Fitting a nanobody to a DNA alkylation repair protein

How do you cover oily side chains when charged ones lie all around them? That is the problem on this mostly helical face of a DNA alkylation repair protein, where methionine, phenylalanine and tryptophan share the surface with arginines and acids. The binder is a nanobody, and each chain is numbered sequentially, with no antibody scheme. Every structure and every gain or loss in binding here is computed, and none has been checked by measurement.

The target: MSASLPIILTRLRRLGTQRNIAGMARFGITSKKAFGVGAGPLRLLAKNIGRDHARAHQLWKSGWLEARILAAFIDDPKLVTRRQMNAWVREFDNWAVCDGVCLHLFVKTRFAHEAAVRWCVRKAEFVKRAGFVMMAVLAVHDKEAADSVFRRYLRVIERSATDERNFVKKSVNWALRQIGKRNRRLGKEAMKVARRLAASGSSAARWVGSDAAREFAGKGIG

The starting nanobody: QVQLVESGGGLVQPGGSLRLSCAASGFTFSDYAMNWYRQVPGQGLEWVTSISSRGSTDYADSVKGRFTVSRDNPKSTVSLQMNSLKPEDTGVYYCMAFSEFMGFEFHWGQGTQVTVSS

At the outset, the binder's CDR3 loop lays aromatic rings on the target, while CDR2 supplies salt bridges, from binder R54 to target D211 and binder D58 to target R26. Each mutant is built on the current lead and compared with it.

Binder F106, in CDR3, rests on target N20, G23 and M24. Does F to W at position 106 help or hurt? It hurts, in the prediction. The tryptophan hydrogen bonds to target N20 and reaches V37 and G38, but leaves G23. Perhaps the larger ring sits awkwardly, though its contacts show no clear fault.

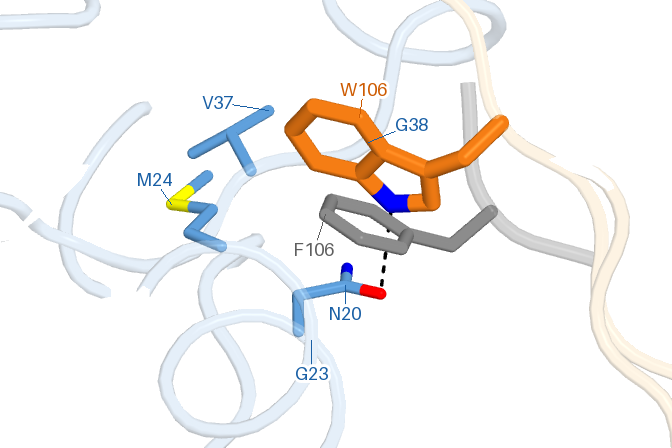
F to W at position 106 beside target N20, M24 and V37, with the old side chain gray, the new one orange and target residues blue. Throughout, dashed lines are the polar contacts of just the one model drawn; some don't hold up in repeat predictions, and the text doesn't count them.

Binder D58 pairs with target R26, and G103 in CDR3 only grazes target W95. With D to E at position 58 and G to L at position 103, is binding tighter or looser? Neither, as modelled. The glutamate keeps the salt bridge and the leucine meets target I69 and G100, yet the starting design remains the lead.

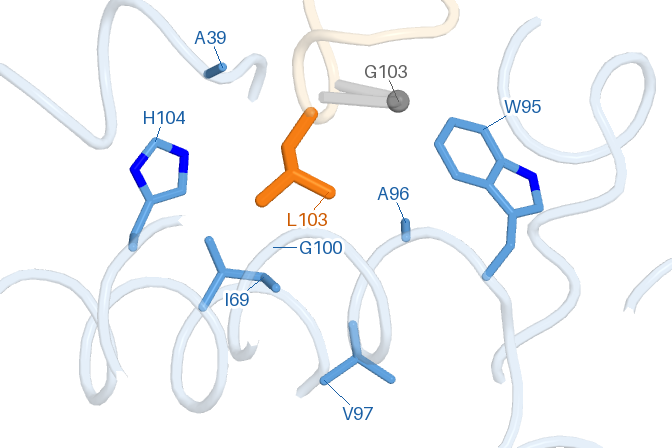
G to L at position 103, with target I69, W95 and G100.

Binder F104, in CDR3, spreads across target M24, I29, G38, A39, L65, I69 and A96, and hydrogen bonds to A39, backbone to backbone. If we swap F to P at position 104, does the hold change? Yes, it is predicted to improve, making this the current lead. Proline keeps the backbone bond and touches A96, while binder R54 gains target W207 and binder F98 gains target M24. Removing the bulky ring may let the loop settle more comfortably.

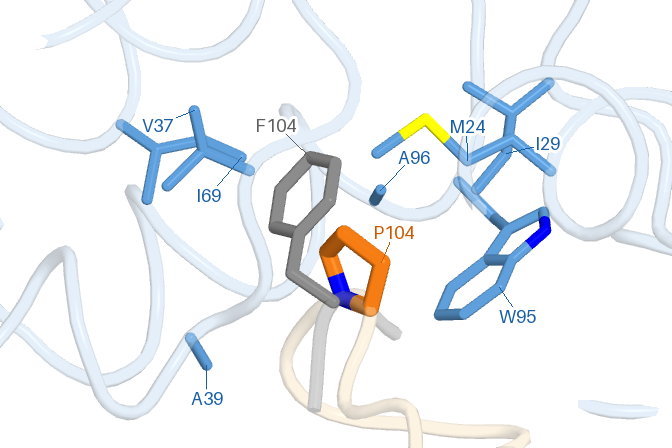
F to P at position 104, with target M24, A39 and A96.

Binder G103 now brushes target W95, A96 and D99. Does G to L at position 103, alone, hold on more tightly? Seemingly not; the computed grip is similar, and the lead stands. The leucine lies against target A39, I69, F73, G100 and H104, so there is room for it, but the added contact brings no evident reward.

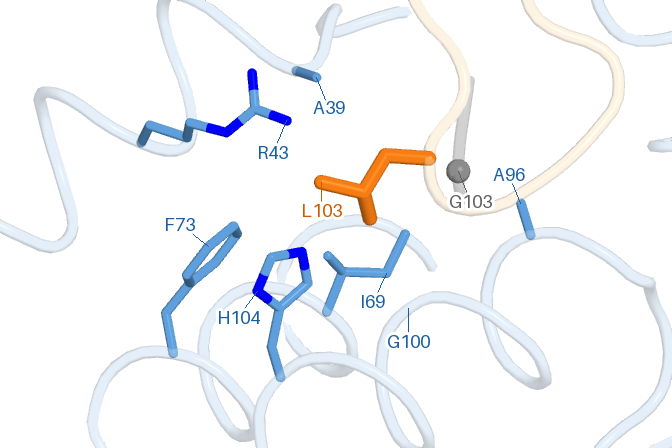
G to L at position 103, with target A39, F73 and H104.

Binder F106 at this point touches target N20, M24 and G38. Would F to L at position 106 help or hurt? Neither, really, by prediction, so phenylalanine stays. Leucine keeps only N20, and binder P104 loses its backbone bond to target A39. An aromatic ring appears dispensable here.

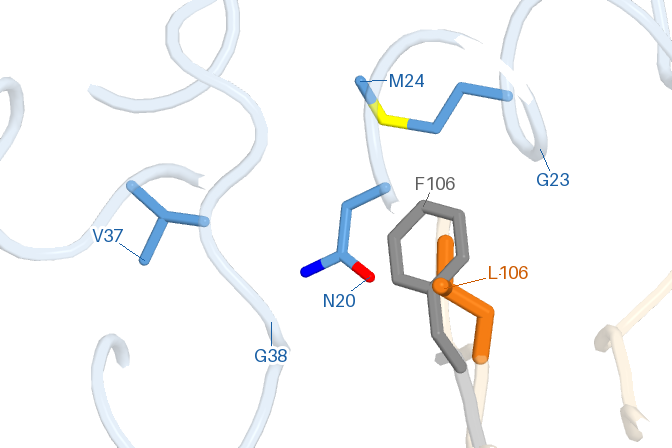
F to L at position 106, with target N20, M24 and G38.

Binder F98, early in CDR3, nestles against target M24, F27 and W95. Is the interaction likely to be reinforced by F to W at position 98? No, it is predicted to be undermined. Tryptophan keeps those neighbors and adds I29, but binder R54 loses target W207. The wider ring may nudge the whole binder out of place.

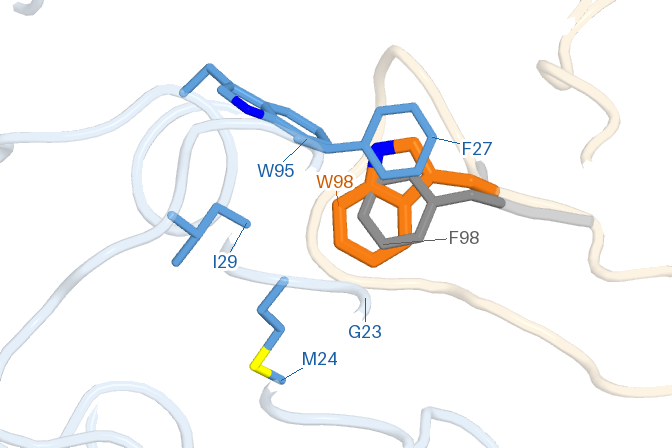
F to W at position 98, with target M24, F27, I29 and W95.

Binder R54 bridges to target D211 and E215 and leans on W207 and the like-charged R177, while F98 occupies its hydrophobic patch. Do R to K at position 54 and F to M at position 98 help or hurt? Together they hurt predicted binding. Lysine keeps only the D211 bridge, and methionine gives up target M24. Either loss could be responsible.

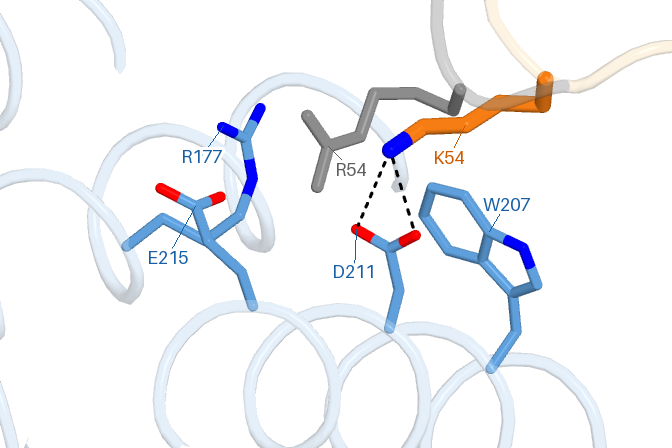
R to K at position 54, with target R177, W207, D211 and E215.

Binder N35 in CDR1 touches target F27. In CDR3, F101 meets target W174, and E105 touches target A39 and pairs with R43. Is binding tighter or looser with N to D at position 35, F to W at position 101 and E to L at position 105? Far looser, the prediction says, with no reliable bound arrangement to inspect. Putting a charge beside a ring and removing a salt bridge are plausible costs, but no single mutation can be blamed.

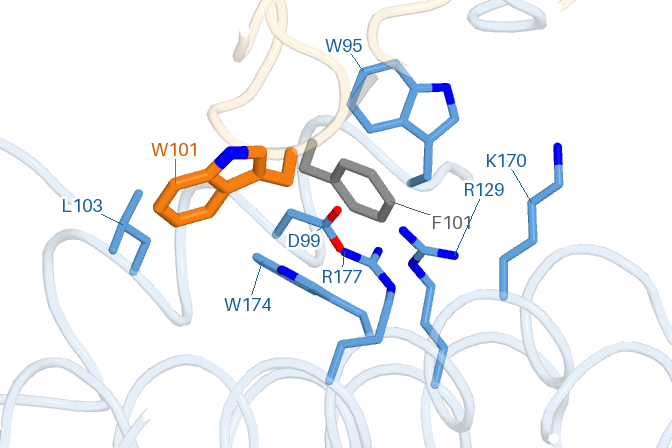
F to W at position 101, with target W95, D99 and W174.

Binder R54 has its acidic partners, G103 makes scant contact, and F106 covers target N20, M24 and G38. If we swap R to S at position 54, G to D at position 103 and F to Y at position 106, is the hold different? Yes, the modelled hold weakens. Aspartate pairs with target R43 and hydrogen bonds to target H104, and tyrosine keeps the old contacts, but serine forfeits both salt bridges. That loss may outweigh the gains.

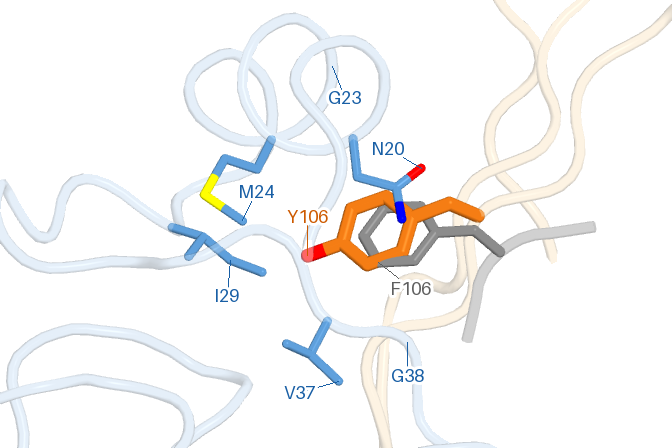
F to Y at position 106, with target N20, M24 and G38.

Binder F101 and M102 both touch target W174; M102 also meets target L103 and makes a backbone hydrogen bond to D99. F106 is unchanged. Does a mutant with F to M at position 101, M to G at position 102 and F to L at position 106 grip more tightly? Seemingly yes, as computed, and it becomes the current lead. M101 keeps target W174, G102 keeps the D99 bond, and L106 touches N20. Binder F98 gains target I29, though P104's backbone bond and R54's contact with W207 go. Since the leucine alone was neutral, a slimmer, more flexible loop at 101 and 102 may be the advantage.

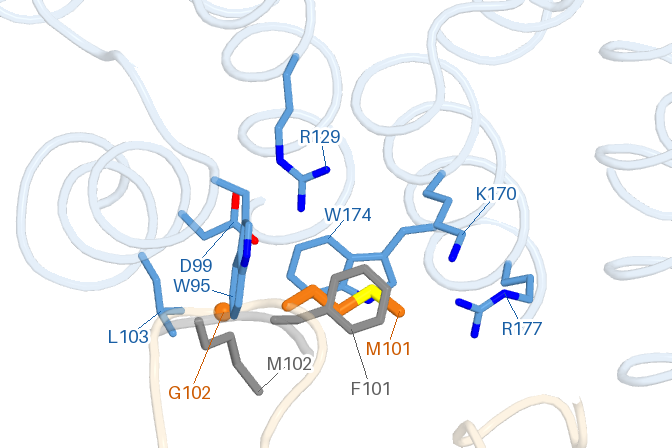
F to M at position 101 and M to G at position 102, with target D99 and W174.

Binder G103 still only skims the target, and P104 sits on target I69 and A96. Would G to L at position 103 with P to H at position 104 help or hurt? They are predicted to help, and the lead takes both. Leucine meets target A39, F73, G100 and H104. The binder's new histidine touches target M24, G38 and A96, hydrogen bonds to the V37 backbone, and restores the backbone bond to A39. Leucine did little earlier, which points toward histidine, though the two may cooperate.

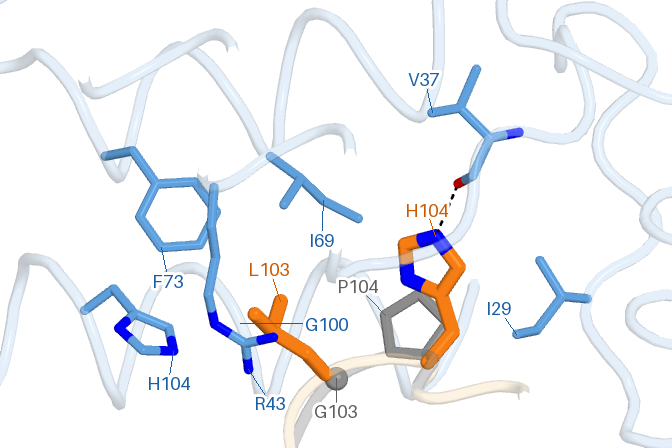
G to L at position 103 and P to H at position 104, with target V37, F73 and G100.

Binder R54 pairs with target D211 and E215, F98 covers target M24, F27, I29 and W95, and G102 bonds to target D99. Is the interaction reinforced by R to K at position 54, F to N at position 98 and G to S at position 102? No, it is expected to be badly undermined, and no dependable pose emerges. Small, polar asparagine seems ill suited to that oily patch, but all three remain suspects.

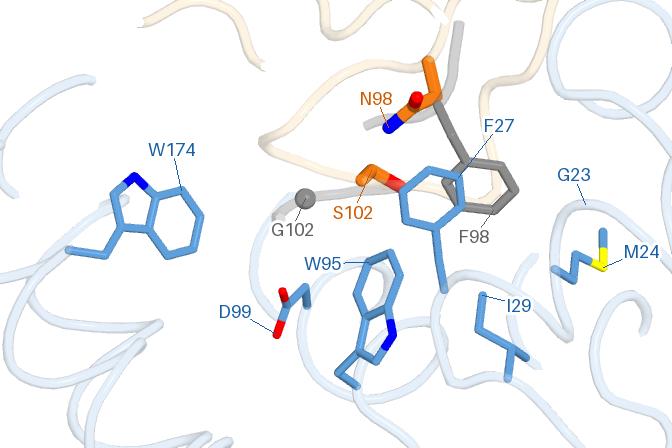
F to N at position 98 and G to S at position 102, with target F27, W95 and D99.

Binder H104 hydrogen bonds to the backbone of target V37 and A39. Does H to R at position 104 help or hurt? It hurts in the model. Arginine keeps the V37 bond, reaches target I29 and W95, and forms a salt bridge with E66, but loses the A39 bond. A long, charged side chain may be costly in this largely nonpolar spot.

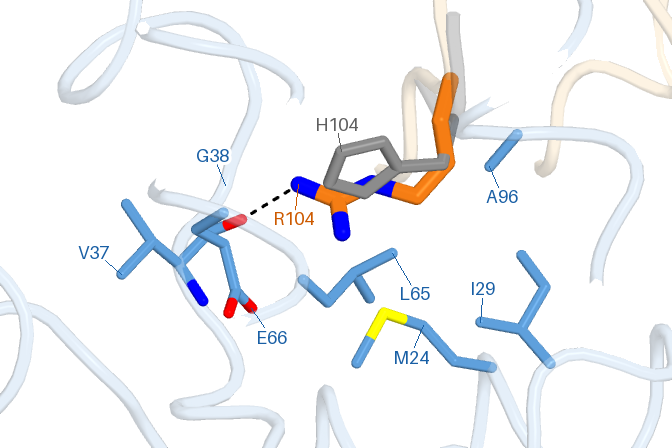
H to R at position 104, with target V37, E66 and A96.

Binder F98 lies in its usual patch, and L106 touches target N20 and G38. With F to W at position 98 and L to I at position 106, is binding tighter or looser? Much looser, by prediction. Tryptophan adds target G23 and isoleucine keeps leucine's contacts, but binder L103 loses target G100 and binder H104 loses target M24. Crowding at 98 would fit the earlier tryptophan result, though isoleucine may contribute.

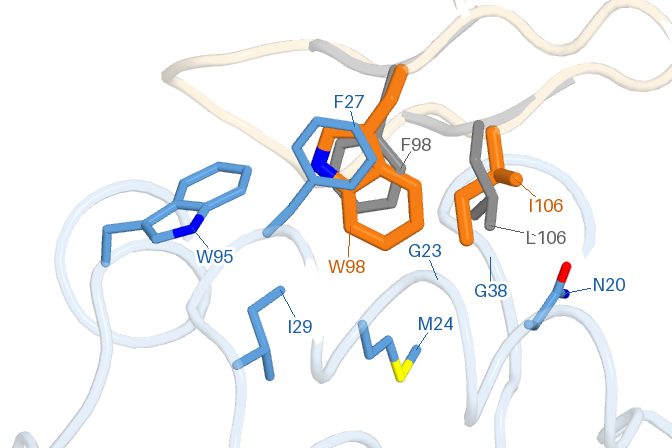
F to W at position 98 and L to I at position 106, with target N20, M24 and F27.

Binder S99 grazes target W95, G102 bonds to target D99, and H104 holds target V37 and A39. If we swap S to G at position 99, G to L at position 102 and H to N at position 104, does the hold change? Yes, the predicted hold is far weaker. G99 still grazes W95. L102 meets target D99, L103, V137 and W174 but loses its hydrogen bond, and N104 keeps only target A96. Binder L103 also sheds target A39, F73 and G100, suggesting a displaced loop.

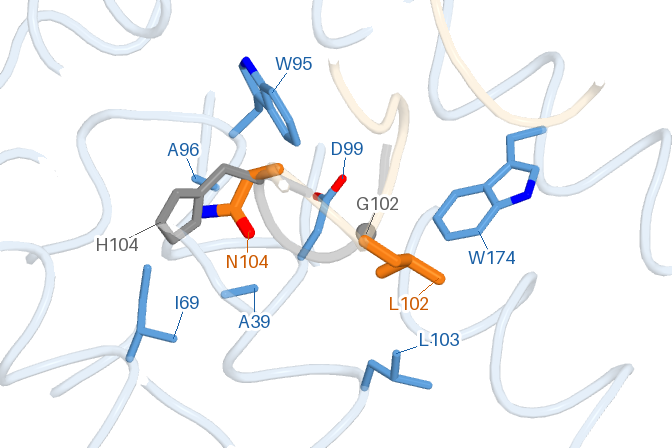
G to L at position 102 and H to N at position 104, with target A96, D99 and W174.

The best design overall carries M101, G102, L103, H104 and L106, all in CDR3. It is predicted to bind far better than the start, with a confidently modelled interface.

Its sequence: QVQLVESGGGLVQPGGSLRLSCAASGFTFSDYAMNWYRQVPGQGLEWVTSISSRGSTDYADSVKGRFTVSRDNPKSTVSLQMNSLKPEDTGVYYCMAFSEMGLHELHWGQGTQVTVSS

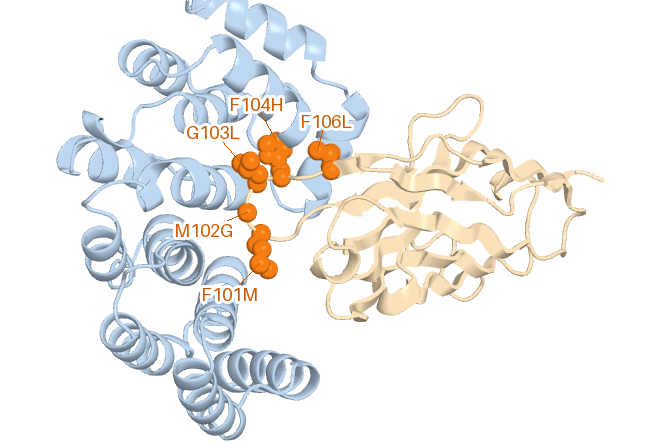
The final complex, with the target pale blue, the binder pale orange and the changed side chains as orange spheres.

So what does this target want? The predictions favor phenylalanine at binder position 98, against target M24, F27, I29 and W95, and a compact residue at 104, best of all a histidine that bonds to the target backbone, alongside leucine at 103. They favor methionine at 101 on target W174, with glycine at 102 bonding to D99. Leucine is enough at 106.

Around this core, the favored design keeps binder R54 paired with target D211 and E215, D58 with target R26, and E105 with target R43, although these positions changed only in combination with others. Binder A33 and N35 stay on target F27, and framework L45, W47 and W108 on the target helix bearing R19 and R26. The predictions advise against tryptophan at 98 or 106, against phenylalanine or arginine at 104, and against assuming that more contact means a better fit.